A minibinder against coactosin-like protein

The binder covered a mostly helical surface of coactosin-like protein, where small side chains lay among leucines and charged residues, along with the flanking loops and the target's N-terminus. All structures and binding outcomes here were predicted by computer, not measured.

Target sequence: MATKIDKEACRAAYNLVRDDGSAVIWVTFKYDGSTIVPGEQGAEYQHFIQQCTDDVRLFAFVRFTTGDAMSKRSKFALITWIGENVSGLQRAKTGTDKTLVKEVVQNFAKEFVISDRKELEEDFIKSELKKAGGANYDAQTE

Starting binder, 82 residues: PSPEEREASRRAERARRERREVIAYLQRALPEMFPEESRRYERYRRVGGAGSAAGRRLRAEVEQLPQEERELFDFIAELFAQ

Co-folded model of the target and the binder:
């Protein structure tokens, strides 16, 4: 069965995280049968990390606040988590499924594909986002 | 067209390009990752797929496989139909 995405619901979740005034800083996208739908959401990054277990694959859109005291900035990441126990088939399907998520989650500073929980640590991600901030990429704008 | 419409069109084009690239990569990689399952699909296609008695028999054999193997056959078929 081909993977589908509930674009309306997933875009609403994406927009909630994009809203700097919202307390929600992350949302996951999960599978309901063959359809990708919004999963969990939260205001605490550690609660997102707790969902990334070895037997799970998921996508997440996350807001990080970076910069110094005089110029704080919100930077966004698309995170694809693929647990170590995820099958080869599921790993291959994640590659095509990610392109469906990116039709909805369009604006972010960097995407990450992660299988090691150490790479989910907030300081590590923030460091990677700082490197990317000057380089743009956002290939979608030009 | 408006600036918003032009930006949306550029995003759509990039998304379509990325999808084509992922599909092309997987078409090359799947025979190495899943050689037996890829050969099963090739036999199915070669004998005429659903339009032949041999193809319908192969499909019936696929339906008796464990769920993950059935899903793999369907994924391969869908990918190469692109």
């Amino acid at each position: 069965m081909a993977t589908k995405i509930d674009k309306e619901a997933c875009r609403a979740a994406y927009n909630l995280v994009r809203d700097d005034g919202s307390a929600v800083i992350w949302v996951t996208f999960k599978y309901d049968g063959s359809t990708i739908v919004p999963g969990e959401q939260g205001a605490e990054y550690q609660h997102f990390i707790q969902q990334c277990t070895d037997d799970v694959r998921l996508f997440a859109f996350v807001r990080f606040t970076t910069g110094d005291a005089m110029s704080k900035r919100s930077k966004f990441a698309l995170i694809t988590w693929i647990g170590e126990n995820v099958s080869g088939l599921q790993r291959a399907k994640t590659g095509t499924d990610k392109t469906l998520v990116k039709e909805v989650v369009q604006n972010f500073a960097k995407e990450f594909v992660i299988s090691d929980r150490k790479e989910l640590e907030e300081d590590f991600i923030k460091s990677e986002l700082k490197k990317a901030g000057g380089a743009n990429y956002d290939a979608q704008t030009e | 067209p408006s600036p918003e419409e032009r930006e949306a069109s550029r995003r759509a084009e990039r998304a379509r390009r990325e999808r084509r690239e992922v599909i092309a990569y997987l078409q090359r990689a799947l025979p190495e990752m899943f050689p037996e399952e890829s050969r099963r699909y090739e036999r199915y296609r070669r004998v005429g797929g659903a339009g032949s008695a041999a193809g319908r028999r192969l499909r019936a054999e696929v339906e008796q496989l464990p769920q993950e193997e059935r899903e793999l056959f369907d994924f391969i078929a869908e990918l190469f139909a692109q």

In the starting model, the binder's helix 1 set R11 against target Q106, E18 against T99 and K102, R19 against T99, and V22 against G95 and T96. Loop residue F34 rested on target G88. From helix 4, L72 met target L89, F75 covered L89, A92 and K93, and E78 reached A2. Each candidate was one change to the running best, initially this binder.

With E68D in helix 4, the predicted complex was looser than with the running best. E68 had grazed target S87 and L89, and the aspartate candidate could not be placed confidently. Aspartate keeps the charge with less reach, but such faint contacts hardly explained the loss.

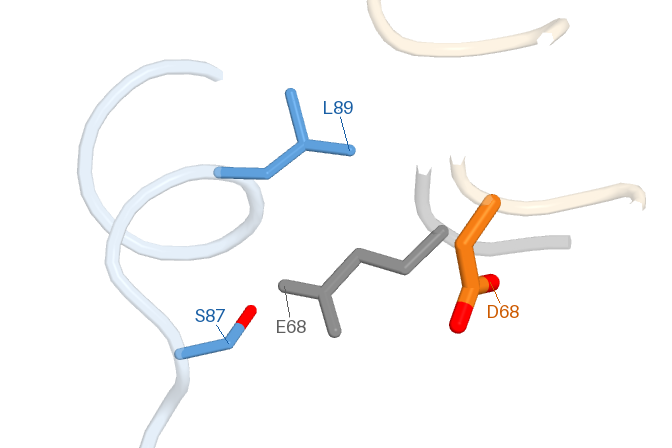
E68D beside target S87 and L89, with the old side chain gray, the new one orange and target residues blue. The close-ups each come from a single predicted structure, whose polar contacts are dashed; the description keeps to bonds found in a majority of the models.

Predicted binding after R14K in helix 1 was about unchanged, and the change was not kept. Neither positive side chain touched the target steadily. Binder R11 and R19 gained hydrogen bonds to the backbones of target Q106 and T96, respectively, without evident benefit.

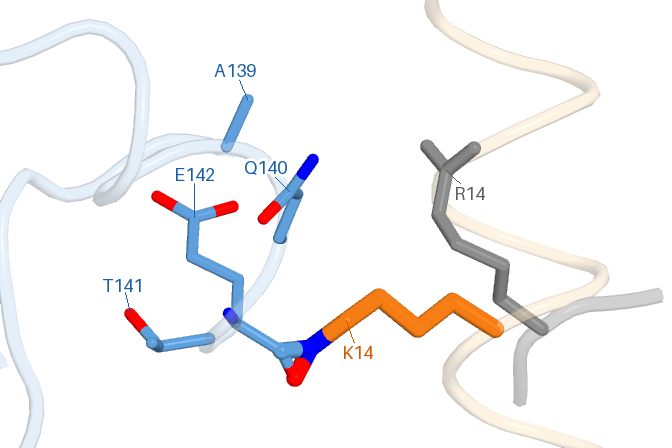
R14K with target A139, Q140, T141 and E142.

Carrying V22N in helix 1, the binder was predicted to interact far more weakly than the running best. Valine had sat against target G95 and T96, whereas asparagine gave no reliable pose. Glycine allows a close approach, and a polar amide there may have lost its water without finding hydrogen-bond partners.

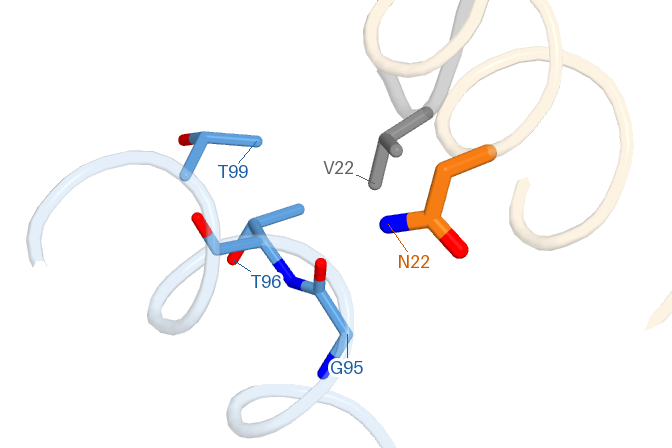
V22N with target G95, T96 and T99.

The modelled complex bearing E68Y was looser than with the running best. Glutamate's glancing contact with target S87 and L89 gave way to an uncertain placement. Since both a shorter acid and a large aromatic had lost ground, glutamate's combination of length and charge may have mattered.

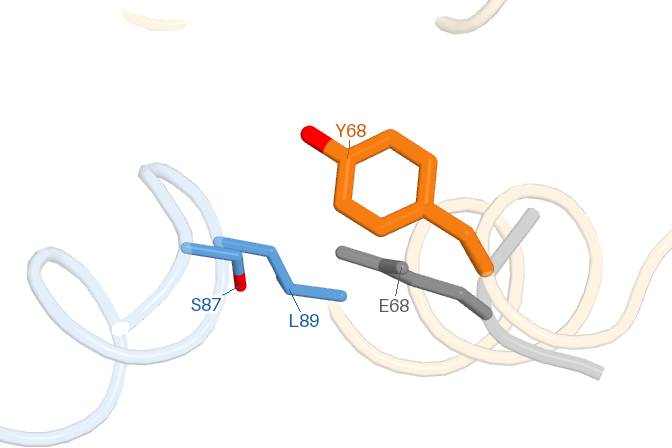
E68Y near target S87 and L89.

After E71S in helix 4, computed binding was reduced. E71 had only brushed target L89, and the serine candidate had no dependable pose. The contacts explained little, though serine's lower preference for helices could have contributed.

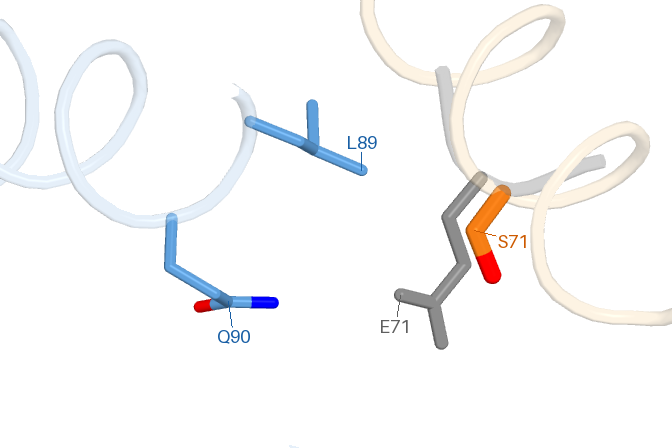
E71S beside target L89 and Q90.

With F75L in helix 4, the binder's expected interaction was far weaker than that of the running best. The ring had spanned target L89, A92 and K93, and with leucine the binding arrangement became uncertain. Leucine is also hydrophobic, so the ring's breadth and flat shape probably counted.

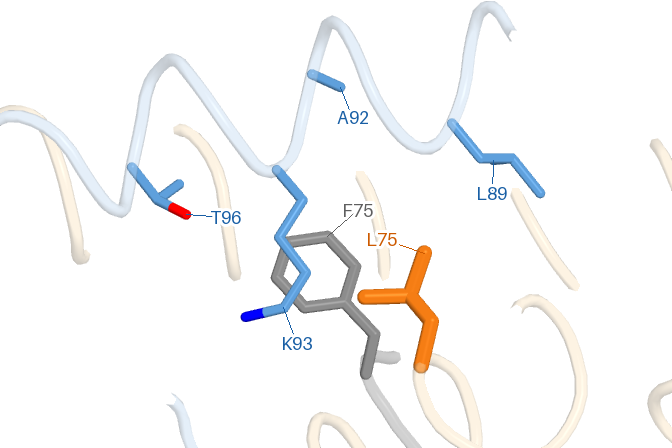
F75L with target L89, A92, K93 and T96.

R19S in helix 1 gave a predicted complex far looser than the running best's. Arginine had lain against target T99, while the serine candidate could not be positioned reliably. Serine was presumably too short to supply that contact.

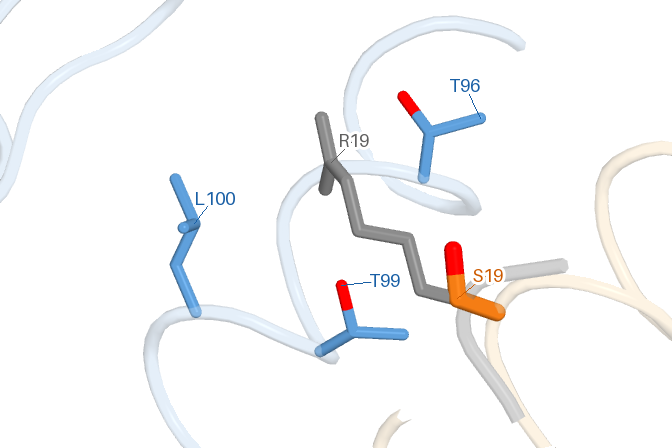
R19S near target T96, T99 and L100.

Modelled binding after E18W in helix 1 fell sharply. Glutamate had contacted target T99 and formed a salt bridge with K102, despite the like charge of target E111 nearby. Tryptophan yielded no trustworthy pose, and the lost charge pair, the added bulk or both could have been responsible.

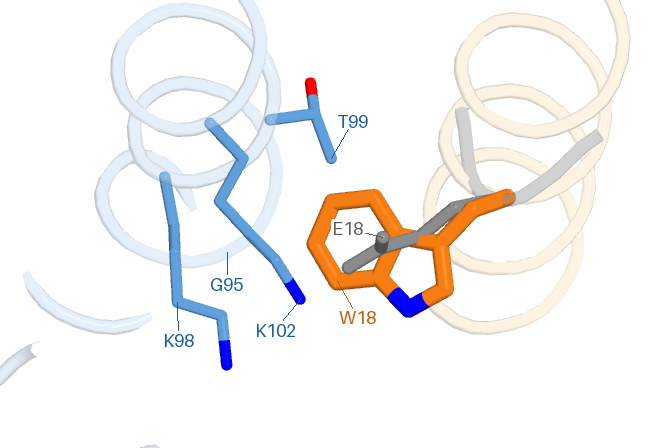
E18W laid onto the earlier design's pose, with target G95, K98, T99 and K102.

Carrying the loop change F34H, the binder was expected to interact far more weakly than the running best. Phenylalanine had covered target G88, but histidine left the complex poorly defined. A smaller, more polar ring may have been a poorer cover for the backbone exposed at glycine.

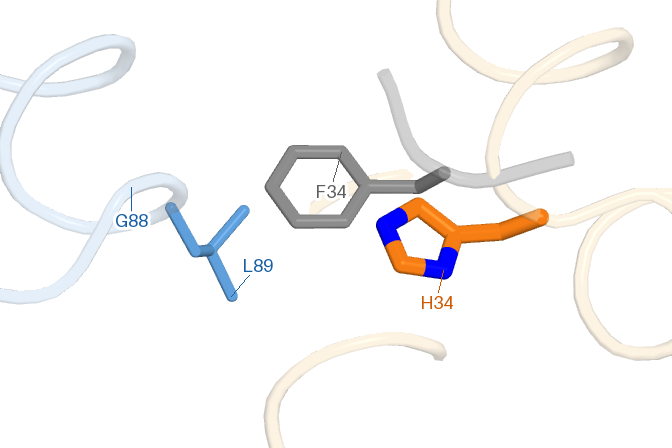
F34H beside target G88 and L89.

With L79M in helix 4, the predicted complex was far tighter, and this candidate became the running best. Leucine had made no lasting target contact, while methionine just reached target T96. Its flexible, unbranched chain may have fitted better, although so light a touch did not explain the size of the gain.

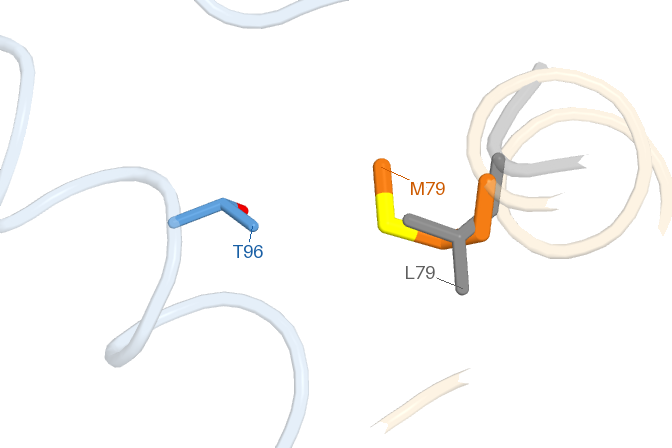
L79M with target T96.

Computed binding after L72A in helix 4 improved, and the change was carried forward with L79M. Alanine still met target L89, as leucine had. Elsewhere, binder R16 gained contact with target E103, and binder F34 lost its contact with G88. The smaller side chain may have let the binder settle differently around L89.

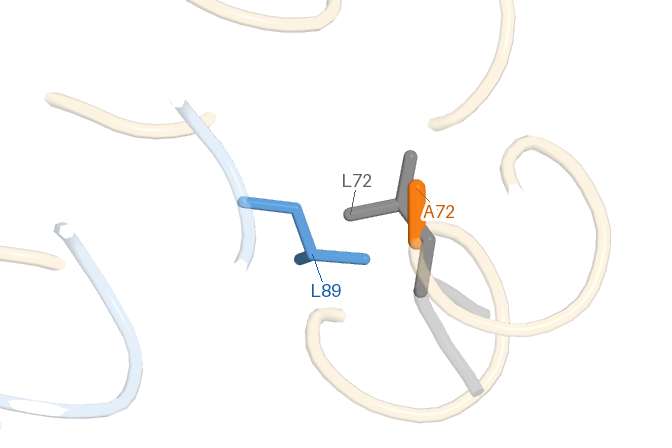
L72A beside target L89.

Bearing A12G in helix 1, the binder roughly matched the running best in predicted strength, and alanine stayed. Alanine had skimmed target E103 and Q106, glycine skimmed only Q106, and binder R16 came away from E103. These contacts apparently contributed little.

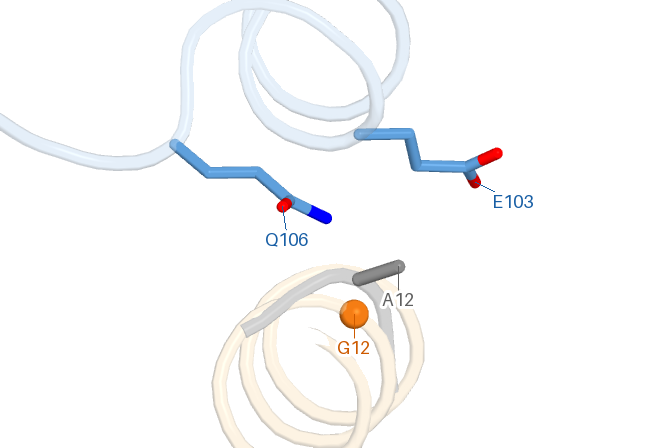
A12G with target E103 and Q106.

The modelled complex with F75Q was far looser than with the running best. The ring's contacts with target L89, A92 and K93 gave way to no clear arrangement. Polar, flexible glutamine probably could not replace a broad nonpolar face, consistent with the leucine result.

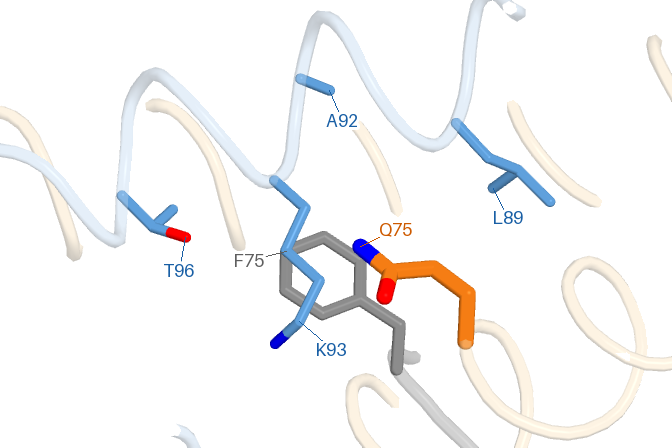
F75Q near target L89, A92, K93 and T96.

After L26V in helix 1, predicted binding was reduced. Leucine had lightly touched target A92 and T96, whereas valine pressed against T96. Binder R19 gained a hydrogen bond to target T99, V22 traded target G95 for T99, and binder A8 lost its backbone hydrogen bond to Q106. The shorter side chain may have shifted helix 1 into a less favorable position.

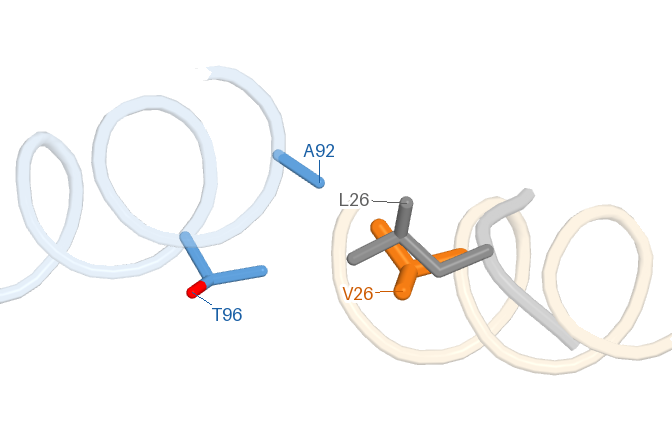
L26V beside target A92 and T96.

Carrying A15L in helix 1, the binder formed a stronger predicted interaction and became the running best, retaining L79M and L72A. Leucine kept alanine's contacts with target K102 and E103 and also reached T99, to which binder R19 gained a hydrogen bond. Covering the carbon portions of these polar side chains plausibly outweighed the losses: binder A8's backbone hydrogen bond to Q106, R11's packing against N107 and R16's against E103.

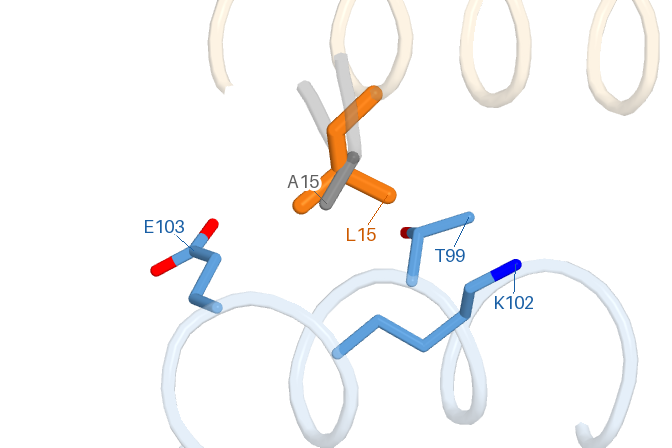
A15L with target T99, K102 and E103.

With F75R, the computed complex was far looser than with the running best. Phenylalanine had rested across target L89, A92 and K93, and the arginine candidate found no convincing placement. Like leucine and glutamine, arginine lacks the aromatic ring, and its positive charge near K93 may have added a penalty.

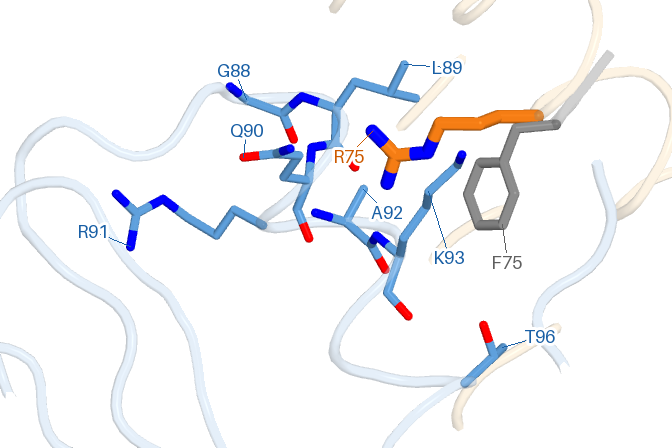
F75R laid onto the earlier design's pose, with target residues including L89, A92, K93 and T96.

Expected binding after D74E in helix 4 was essentially unchanged, so aspartate remained. It had leaned on target M1, which the longer glutamate only grazed. Close contact with the target's N-terminal residue seemed to matter little, at least with the charge preserved.

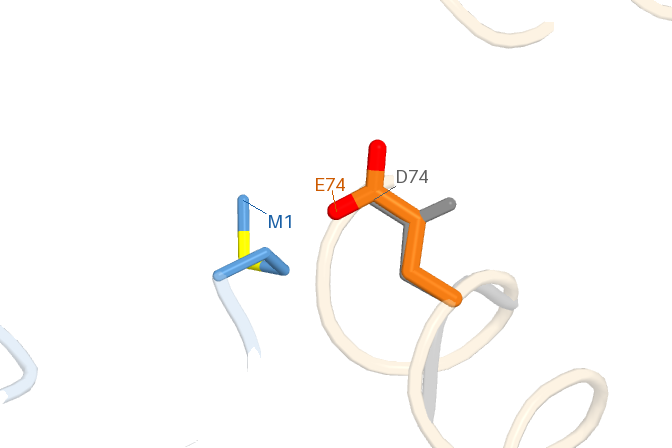
D74E beside target M1.

With R11S in helix 1, the binder's predicted interaction about equalled that of the running best, and the change was not adopted. Arginine had contacted target Q106 and hydrogen-bonded to N107, while serine made no persistent contact. Those interactions with the target loop therefore appeared dispensable.

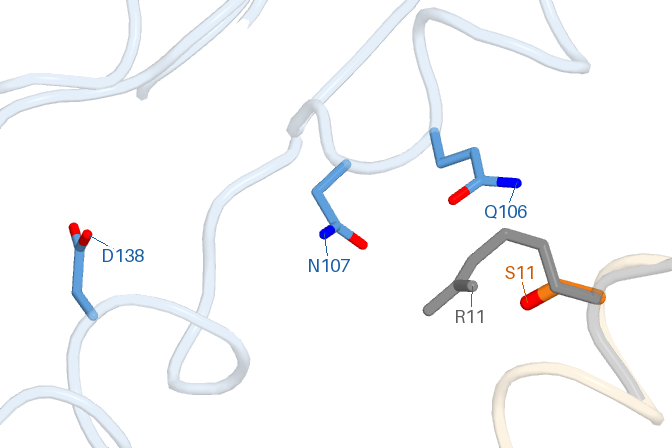
R11S with target Q106, N107 and D138.

The best design overall combined A15L, L72A and L79M. It had a confidently modelled interface and was predicted to bind far better than the starting binder.

Final sequence: PSPEEREASRRAERLRRERREVIAYLQRALPEMFPEESRRYERYRRVGGAGSAAGRRLRAEVEQLPQEEREAFDFIAEMFAQ

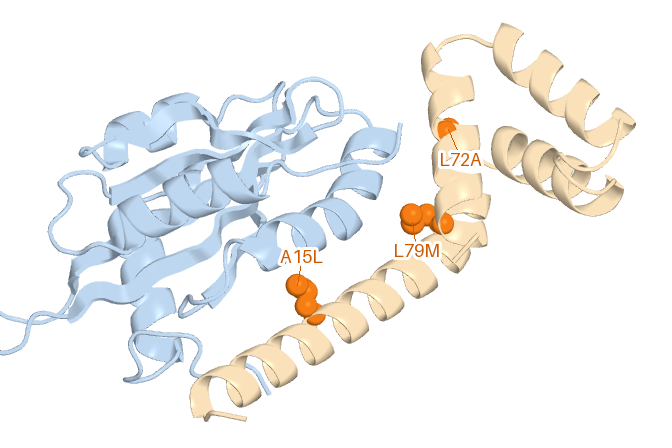
The whole final complex, with the target pale blue, the binder pale orange and the side chains from A15L, L72A and L79M as orange spheres.

The predictions favored a binder that laid well-fitted nonpolar side chains along the target from G88 to E103. On helix 4, that meant the aromatic F75 over target L89, A92 and K93, a small alanine at 72 beside L89, and methionine at 79 against T96. On helix 1, it meant L15 across target T99, K102 and E103, V22 over G95 and T96, and L26 against A92. The loop favored phenylalanine at 34, which met target L89 in the final model. The favored polar residues were E18, paired with target K102, and the long R19, hydrogen-bonded to T99 and the backbone of T96.

The predictions argued against losing the ring at binder position 75, adding polarity at 22 or 34, shortening 19 or 26, and exchanging the acid at 18 for a bulky aromatic. They also favored keeping E68 and E71, for unclear reasons. Binder positions 11, 12, 14 and 74 each tolerated the one change tried and looked the most open to variation.